Sequential edits to a nanobody against an alpha/beta hydrolase family protein

The target is an alpha/beta hydrolase family protein from Providencia.

Target sequence: MSKDSPLERANNYVAVLKQLKNDYQHIVLLGGSEGALVTNLIVAQENFITASVALNVGGQYFINDVLYSIENNTPKEEIANSKEGFEQFAEAVKQKQLNNDQFVSGHGSKWWYEMLTIDNLKLIQSVKTPHLVIQTMADTNVDAHGTDNMMKQVRNTHVSYRSYQDLDHYFKDKDGQLHTEQIVTDIQHWYQTVTK
Starting nanobody, the first baseline, numbered sequentially: QVQLQESGGGLVEAGGSLRLSCLGSGLIFRYFNMGWFRQAPGKEREFVASITRNGGSTNYADSVKGRFTISRDNAKNTVYLQMSSLKPEDTAVYYCAGYISRTILVWGQGTQVTVSS

Predicted starting complex, target first:
């Protein structure tokens, strides 16, 4: 119940990681999707992490990722109504109108508020340790092109960005073939470059 | 915590009528389209009827057109399904749902409707 919060997840991980830093010279974080946002929350505030990788987190604001997903995964005749409904719901959440005992798609008010108010660009720009952002461009769960445009605004020399043109949210190509081995190899090369 | 609660189900003879109600929270009724779905034993849950959050548009499965009417009373946070000319094949658990999109939604608990021949 209390763990349905990206900020609380990040704080809980930080508490554990601070104990581990006494036993390990190098700590590397990888997170995908919501876990990538949690990774960004951690490394935006803590500089003892050796390196981190955030995969398919989406763009600056979660609302734009949801609206993109509605556009691409909703019957055409329903799209306008669904977008308007979500925009109004998101505003109500930001005004604290979702009660603690109300759940939408299995998520409570804290999760919705945090997701809809976190500025991912601000997090990425505040990172002080090597950080790799990865976005697959055939991703329809988040606004991949919006992520690409957001990353053009990043002026943080700690941050690297890599996009993959033909992979979906789950790292599969159009034929359903999984490409995680290639991505791991690319991450290893990046890691060696930034930690020498 | 129950966010949508159906009522009004039961046993009815073929040709008869029932009115289902679904009570929900004001937040759901303010921002969500409402719908009724049903699930017969051994079958997938299927769409029955929907009504937009503003009440301006309704939609029905072909199998219930002309026999079922969906309506909503946002002041009472309630959506209704008036069922008439009931057939044994209408037998199912009926679920109320509130939805913004096909992936952003809330389900009710379900109410049994049994139509005897």
């Amino acid at each position: 119940m209390s763990k349905d919060s990206p900020l609380e997840r990040a704080n809980n991980y930080v508490a554990v990681l601070k104990q581990l830093k006494n036993d390990y010279q190098h700590i590397v974080l990888l997170g995908g999707s919501e876990g990538a946002l949690v990774t960004n929350l951690i490394v935006a505030q803590e500089n003892f992490i050796t390196a981190s990788v955030a995969l398919n987190v989406g763009g600056q604001y979660f609302i734009n990722d949801v609206l993109y997903s509605i556009e691409n995964n909703t019957p055409k005749e329903e799209i306008a109504n669904s977008k308007e409904g979500f925009e109004q719901f998101a505003e109500a959440v930001k005004q604290k109108q979702l009660n603690n005992d109300q759940f939408v798609s299995g998520h409570g008010s804290k999760w919705w508020y945090e997701m809809l108010t976190i500025d991912n660009l601000k997090l990425i720009q505040s990172v002080k340790t090597p950080h790799l952002v990865i976005q697959t461009m055939a991703d329809t769960n988040v606004d991949a092109h919006g992520t690409d445009n957001m990353m053009k605004q990043v002026r943080n020399t700690h941050v690297s960005y890599r996009s993959y043109q033909d992979l979906d949210h789950y790292f599969k190509d159009k034929d359903g073939q999984l490409h995680t081995e290639q991505i791991v190899t690319d991450i290893q090369h990046w890691y060696q470059t930034v930690t020498k | 915590q129950v966010q949508l609660q159906e009522s009004g189900g039961g046993l009815v003879e073929a040709g008869g009528s029932l009115r289902l109600s679904c009570l929900g929270s004001g937040l759901i009724f303010r921002y969500f389209n409402m719908g009724w779905f049903r699930q017969a034993p051994g079958k997938e849950r299927e769409f029955v009827a929907s009504i937009t959050r503003n009440g301006g548009s309704t939609n029905y499965a072909d199998s219930v057109k002309g026999r079922f009417t969906i309506s909503r009373d946002n002041a009472k946070n309630t959506v209704y399904l008036q069922m008439s000319s009931l057939k044994p094949e209408d037998t199912a658990v009926y679920y109320c749902a509130g939805y913004i999109s096909r992936t952003i939604l809330v389900w009710g608990q379900g109410t049994q409707v049994t139509v005897s021949s």

All structures and binding effects reported here are computed predictions; none has been measured.

Trial 1. The edits are Phe32Leu + Arg53Ser. In the baseline, Phe32 in CDR1 packs against target residues Phe89 and Val104. Arg53 in CDR2 hydrogen-bonds to Asn81, both side chain and backbone, and forms a salt bridge with Glu84. The variant scores far below the baseline, which stands. The model finds no reliable placement for either new side chain. A likely reason is that serine is too short and uncharged to replace arginine beside an acidic residue, though the loss of the Phe32 ring may matter as much.

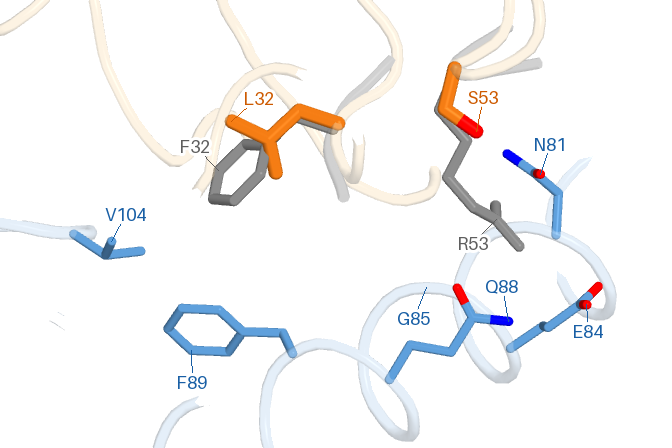
Close-up of Arg53Ser and Phe32Leu, with old side chains in gray, new ones in orange and target residues including Asn81, Glu84, Phe89 and Val104 in blue; the variant is laid onto the earlier design's pose. In every panel, a dashed line is a polar contact in that particular model; the description keeps to bonds found in a majority of the models.

Trial 2. The edits are Ser57His + Arg102Ile. Ser57 in CDR2 has no lasting contact with the target, while Arg102 in CDR3 forms a salt bridge with Glu78. Predicted affinity increases, and both edits carry forward into a new baseline. His57 now packs against Glu77, and Arg53 gains a hydrogen bond to Gln88. Ile102 makes no steady contact, so the salt bridge to Glu78 appears dispensable in this setting. The new histidine contact may help, but the two edits are not separated.

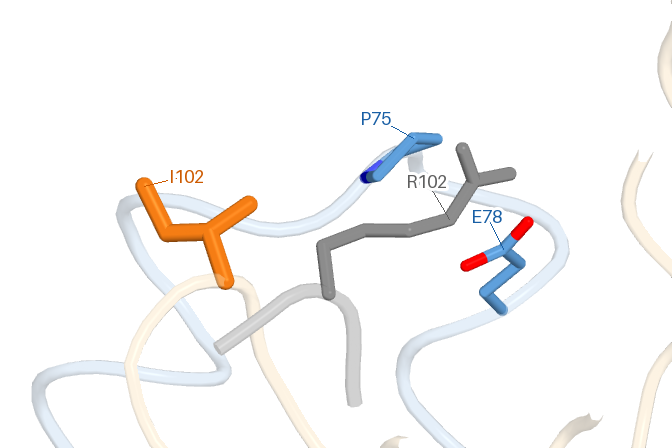
Close-up of Arg102Ile, with target residues Pro75 and Glu78.

Trial 3. The edits are Leu27Asp + Tyr31Val + Ile100Trp. Leu27 and Tyr31 are in CDR1: the first packs on Leu98, the second on Gln88, Phe89 and Ala92. Ile100 in CDR3 sits among Ile70, Ser82, Phe86 and Phe89, and its backbone hydrogen-bonds to Ser82. The combination is computed to be strongly unfavorable, and the baseline is kept. No dependable pose emerges for the new residues. One plausible factor is the charge of aspartate, which suits a greasy neighbor such as Leu98 poorly.

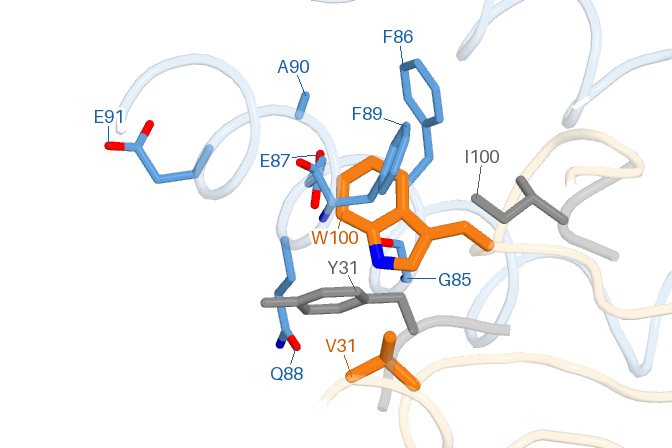
Close-up of Ile100Trp and Tyr31Val, laid onto the earlier design's pose, with target residues including Phe86, Gln88 and Phe89.

Trial 4. The edits are Tyr31Ser + Ile104Val + Val106Thr. Tyr31 has the contacts described in trial 3. In CDR3, Ile104 packs against Val66, Phe86 and Trp112, and Val106 against Val104 of the target. Predicted affinity decreases by a large margin, so none of the edits is retained. The new side chains cannot be placed with confidence. All three changes remove bulk or greasy surface from a largely hydrophobic contact area, which probably weakens it.

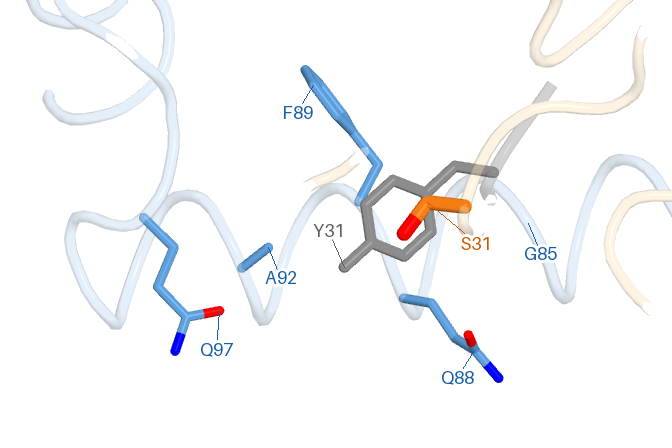
Close-up of Tyr31Ser, with target residues Gly85, Gln88, Phe89, Ala92 and Gln97.

Trial 5. The edits are Tyr31Phe + Val106Tyr, at two positions whose baseline contacts are Gln88, Phe89 and Ala92 for Tyr31, and Val104 for Val106. The pair scores far below the baseline, which is unchanged. Phe31 keeps every packing contact of the tyrosine, and Ser25 even gains a hydrogen bond to Gln102. Tyr106, however, loses Val104 and only grazes Phe103, perhaps because it is too large for this spot. That contact change alone does not clearly account for so large a drop.

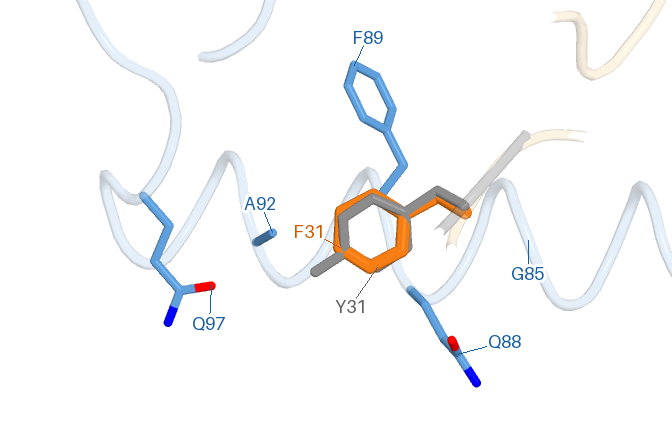
Close-up of Tyr31Phe, with target residues Gly85, Gln88, Phe89, Ala92 and Gln97.

Trial 6. The edits are Asn33Leu + Arg53His. Asn33 in CDR1 hydrogen-bonds to Ser82. Arg53 packs on Glu84 and Gly85, with a salt bridge to Glu84 and a hydrogen bond to Gln88. The variant is computed to be far less favorable, and the baseline remains. Leu33 has only marginal contact with Glu78, Asn81 and Ser82; His53 is similarly loose near Asn81 and Gln88, and His57 drops its packing on Glu77. Leucine cannot replace the side-chain hydrogen bond of asparagine, a likely part of the loss.

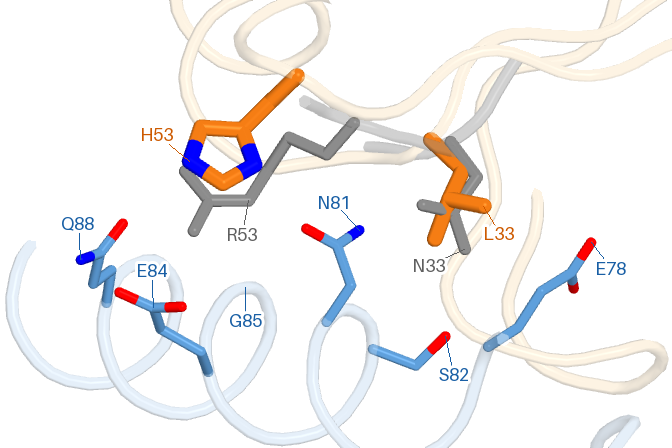
Close-up of Arg53His and Asn33Leu, with target residues including Asn81, Ser82, Glu84 and Gln88.

Trial 7. The edits are Leu27Ser + Ile104Ala. The leucine packs on Leu98, and the isoleucine fills space beside Val66, Phe86 and Trp112. Predicted affinity decreases sharply, and the baseline holds. Ser27 picks up a hydrogen bond to Gln102, but Ala104 touches nothing steadily and Tyr99 loses its packing on Glu78. The small alanine probably leaves the hydrophobic surface around Phe86 and Trp112 uncovered.

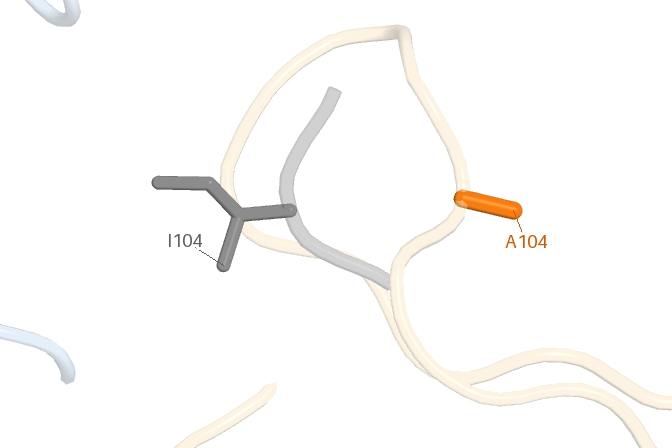
Close-up of Ile104Ala, with the old binder laid onto the new pose and no target residue close enough to be drawn.

Trial 8. The edits are Arg53Leu + Ile102Arg + Leu105Tyr. Arg53 still has its salt bridge to Glu84 and its hydrogen bond to Gln88, and Ile102 has no steady partner. Leu105 in CDR3 pairs with Ser105 of the target through backbone hydrogen bonds. The variant scores above the baseline and replaces it, with all three edits carried forward. Leu53 packs on Asn81, Arg102 lies only loosely near Asn73, and Tyr105 keeps the backbone bonds while adding packing on Ser105. Asn54 also gains a backbone hydrogen bond to Asn81. The added surface of the tyrosine may contribute, but no single edit can be credited.

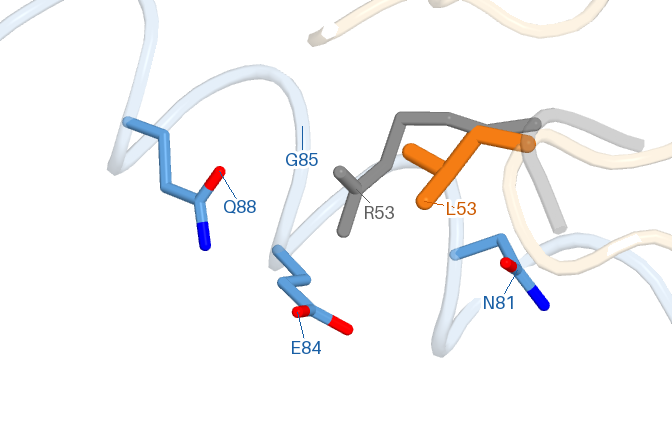
Close-up of Arg53Leu, with target residues Asn81, Glu84, Gly85 and Gln88.

Trial 9. The edits are Tyr31Glu + Thr103Ala. Tyr31 now packs on Gly85, Gln88 and Phe89, and Thr103 in CDR3 hydrogen-bonds to Ser105 through its backbone. Together they are computed to be highly unfavorable, so the baseline stays. Glu31 retains only Gln88, whereas Ala103 preserves its backbone bond. A charged side chain is a poor partner for the ring of Phe89, which plausibly explains part of the fall.

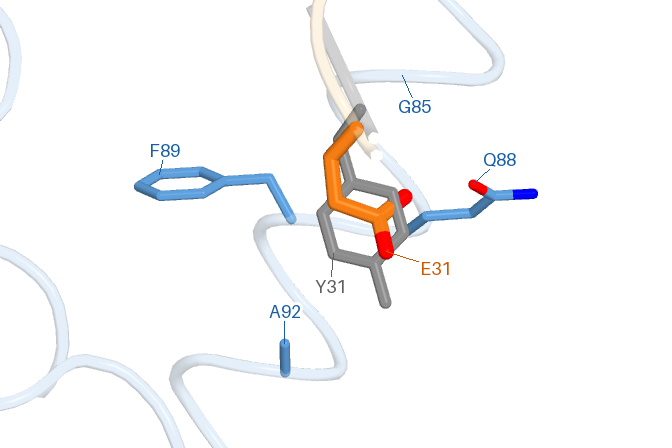
Close-up of Tyr31Glu, with target residues Gly85, Gln88, Phe89 and Ala92.

Trial 10. The edits are Phe32Trp + Leu53Tyr. Phe32 packs on Phe89 and Val104, and Leu53 on Asn81. This variant scores below the baseline, which is not replaced. The predicted pose shifts: Trp32 keeps only slight contact with Val104, Tyr53 still packs on Asn81, and framework residue Gln3 loses its contacts with Phe103. The larger tryptophan may not fit where phenylalanine does.

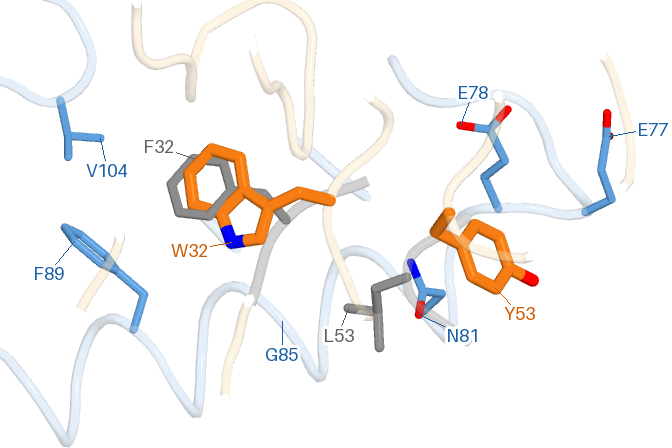
Close-up of Leu53Tyr and Phe32Trp, with target residues including Asn81, Phe89 and Val104.

Trial 11. The edits are Leu27Val + Tyr105Glu. Leu27 packs on Leu98; Tyr105 packs on Ser105 of the target and holds it by backbone hydrogen bonds. Predicted affinity decreases greatly, leaving the baseline in place. Val27 only skims Ala92. Glu105 keeps the backbone bonds but not the packing. Arg102 regains a salt bridge with Glu78, yet His57 and Asn54 lose their contacts. The shorter valine probably reaches the Leu98 surface less well.

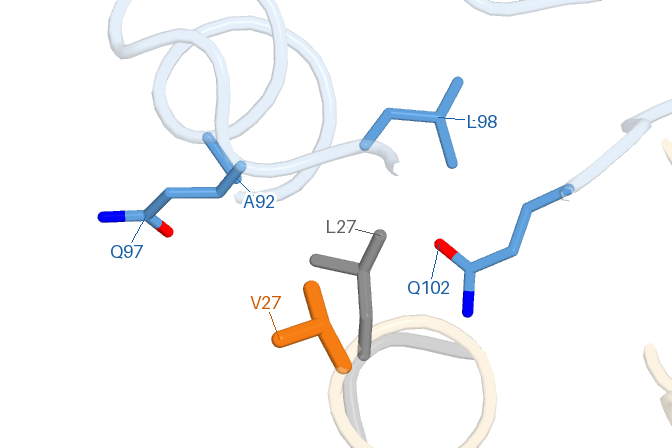
Close-up of Leu27Val, with target residues Ala92, Gln97, Leu98 and Gln102.

Trial 12. The edits are Thr52Ser + Leu53Arg + Tyr105Ser. Thr52 in CDR2 packs on Glu78 and Asn81, Leu53 on Asn81, and Tyr105 on Ser105. The triple variant falls far below the baseline in predicted binding and is not adopted. Arg53 restores the salt bridge to Glu84 and a hydrogen bond to Asn81, while Ser52 has little contact left and Ser105 of the binder keeps only backbone bonds. Lost side-chain packing at 52 and 105 may outweigh the regained charge pairing.

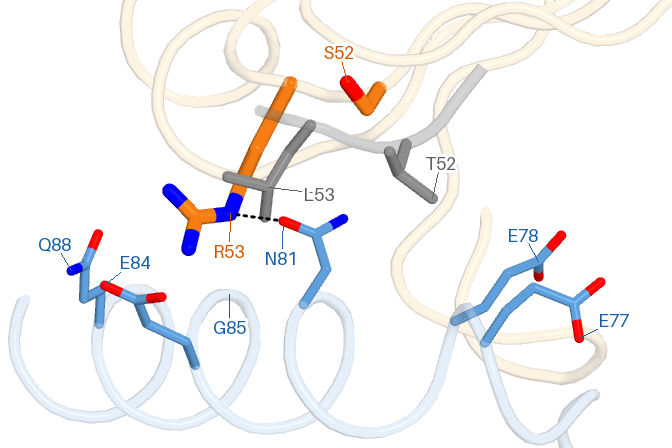
Close-up of Leu53Arg and Thr52Ser, with target residues including Glu78, Asn81, Glu84 and Gln88.

Trial 13. The edits are Ser50Gln + His57Lys + Tyr99His. Ser50 in CDR2 lies at the margin of Glu78, His57 packs on Glu77, and Tyr99 in CDR3 both packs on and hydrogen-bonds to Glu78. The set is computed to be very unfavorable, and the baseline persists. Gln50 changes little, while Lys57 and His99 have no steady contact. Lysine's positive charge therefore does not secure Glu77 in the model. Losing the tyrosine's contacts with Glu78 is a likely contributor.

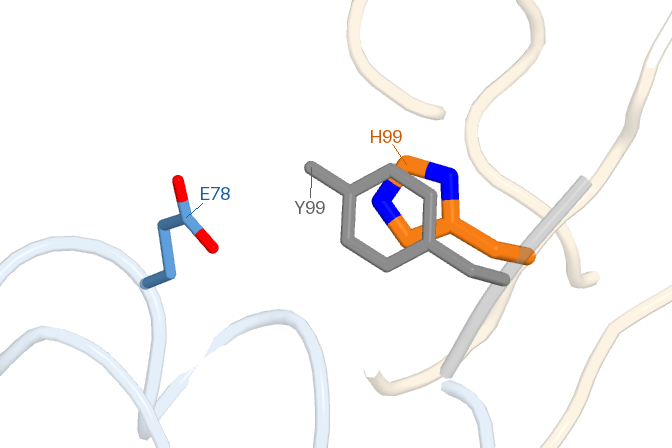
Close-up of Tyr99His, with target residue Glu78.

Trial 14. The edits are Ile100Phe + Thr103Asp. Ile100 packs on Ser82 and Phe86 and bonds to Ser82 through its backbone; Thr103 makes a backbone hydrogen bond to Ser105. Predicted affinity increases, and the pair becomes part of the baseline. Phe100 packs on Gly85, Phe86 and Phe89, and both backbone bonds survive. Leu27 also gains packing on Ala92 and Gln97, and Ile28 on Gln102. An aromatic ring suits the Phe86 and Phe89 pair, a reasonable explanation, though the role of Asp103 is not isolated.

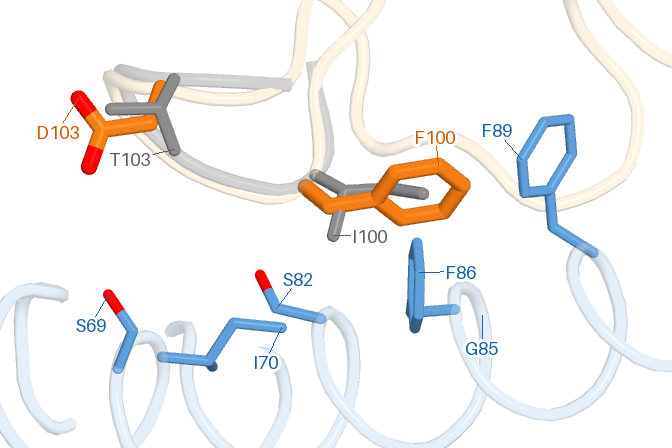
Close-up of Ile100Phe and Thr103Asp, with target residues including Ser82, Gly85, Phe86 and Phe89.

Trial 15. The edits are Ile28Met + Asn33Tyr + Asn54Thr. Ile28 in CDR1 packs on Gln102, Asn33 hydrogen-bonds to Ser82, and Asn54 in CDR2 bonds to Asn81 through its backbone. The variant scores far below the baseline, which is retained. No trustworthy arrangement is predicted for the new residues. Tyrosine is much bulkier than asparagine and may crowd the space near Ser82.

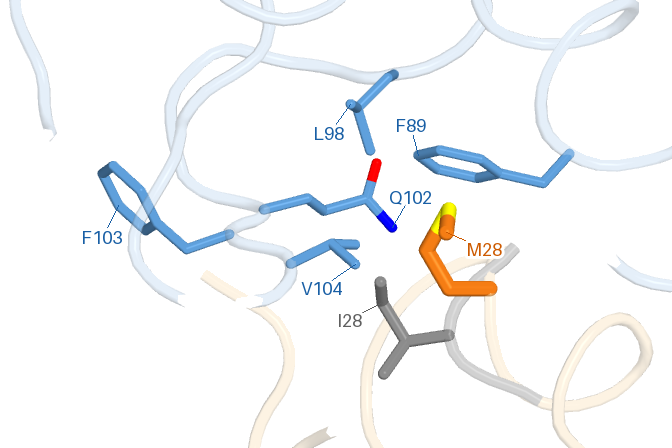
Close-up of Ile28Met, with target residues including Leu98, Gln102 and Val104.

Trial 16. The edits are Tyr31Leu + Phe100Leu + Ser101Asn. Tyr31 packs on Gly85, Gln88 and Phe89, Phe100 on Gly85, Phe86 and Phe89, and Ser101 in CDR3 only brushes Ile70 and Thr74. Predicted affinity decreases, and the baseline is unchanged. Leu31 loses Gly85, Leu100 loses Phe89, and Asn101 gains packing on Ile70. Replacing two aromatic rings with leucine probably weakens the match to Phe89.

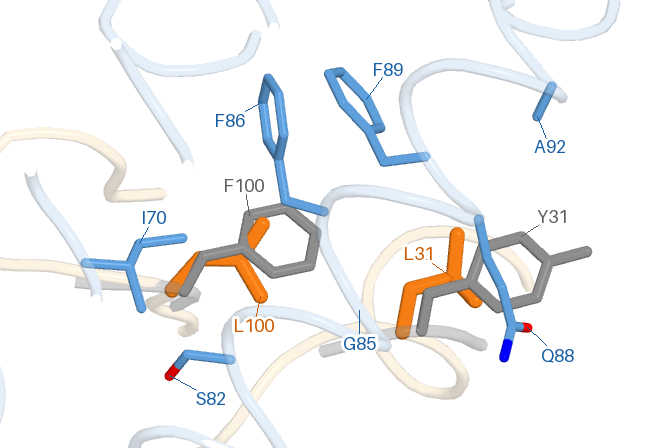
Close-up of Phe100Leu and Tyr31Leu, with target residues including Ser82, Phe86, Gln88 and Phe89.

The best design overall is the one from trial 14, predicted to bind far better than the starting nanobody. It differs from the start by Arg53Leu + Ser57His + Ile100Phe + Thr103Asp + Leu105Tyr; position 102 is arginine again.

Final design: QVQLQESGGGLVEAGGSLRLSCLGSGLIFRYFNMGWFRQAPGKEREFVASITLNGGHTNYADSVKGRFTISRDNAKNTVYLQMSSLKPEDTAVYYCAGYFSRDIYVWGQGTQVTVSS

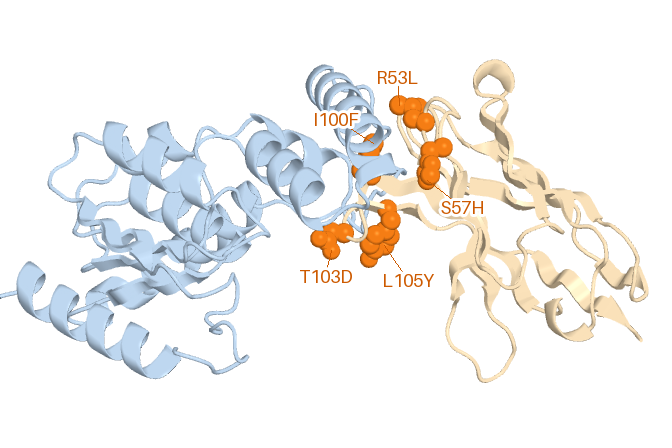
The whole final complex, with the target in pale blue, the binder in pale orange and the side chains that differ from the start as orange spheres.

What this target wants from a binder, according to the predictions, is first a hydrophobic, partly aromatic surface against Phe86, Phe89 and their neighbors. They favor Tyr31, Phe32 and Phe100 there, with Leu27, Ile104 and Val106 covering the greasy patches around them. Asn33 and Tyr99 add polar contacts with Ser82 and Glu78, while the backbone at 100, 103 and 105 hydrogen-bonds to Ser82 and Ser105. At 103 and 105 these bonds persist through every side chain modelled with confidence, so they do not by themselves separate better designs from worse ones.

Near the acidic residues, more positive charge is not a reliable gain: the best design has Leu53 rather than an arginine paired with Glu84, and His57 is favored over lysine beside Glu77. Position 102 appears in improved designs as both isoleucine and arginine, so its preference is open. The predictions advise against charged or small side chains at 27 and 31, trimming 104, and replacing Asn33 with leucine or tyrosine. Since every trial combines edits, these are preferences, not proven effects of single residues.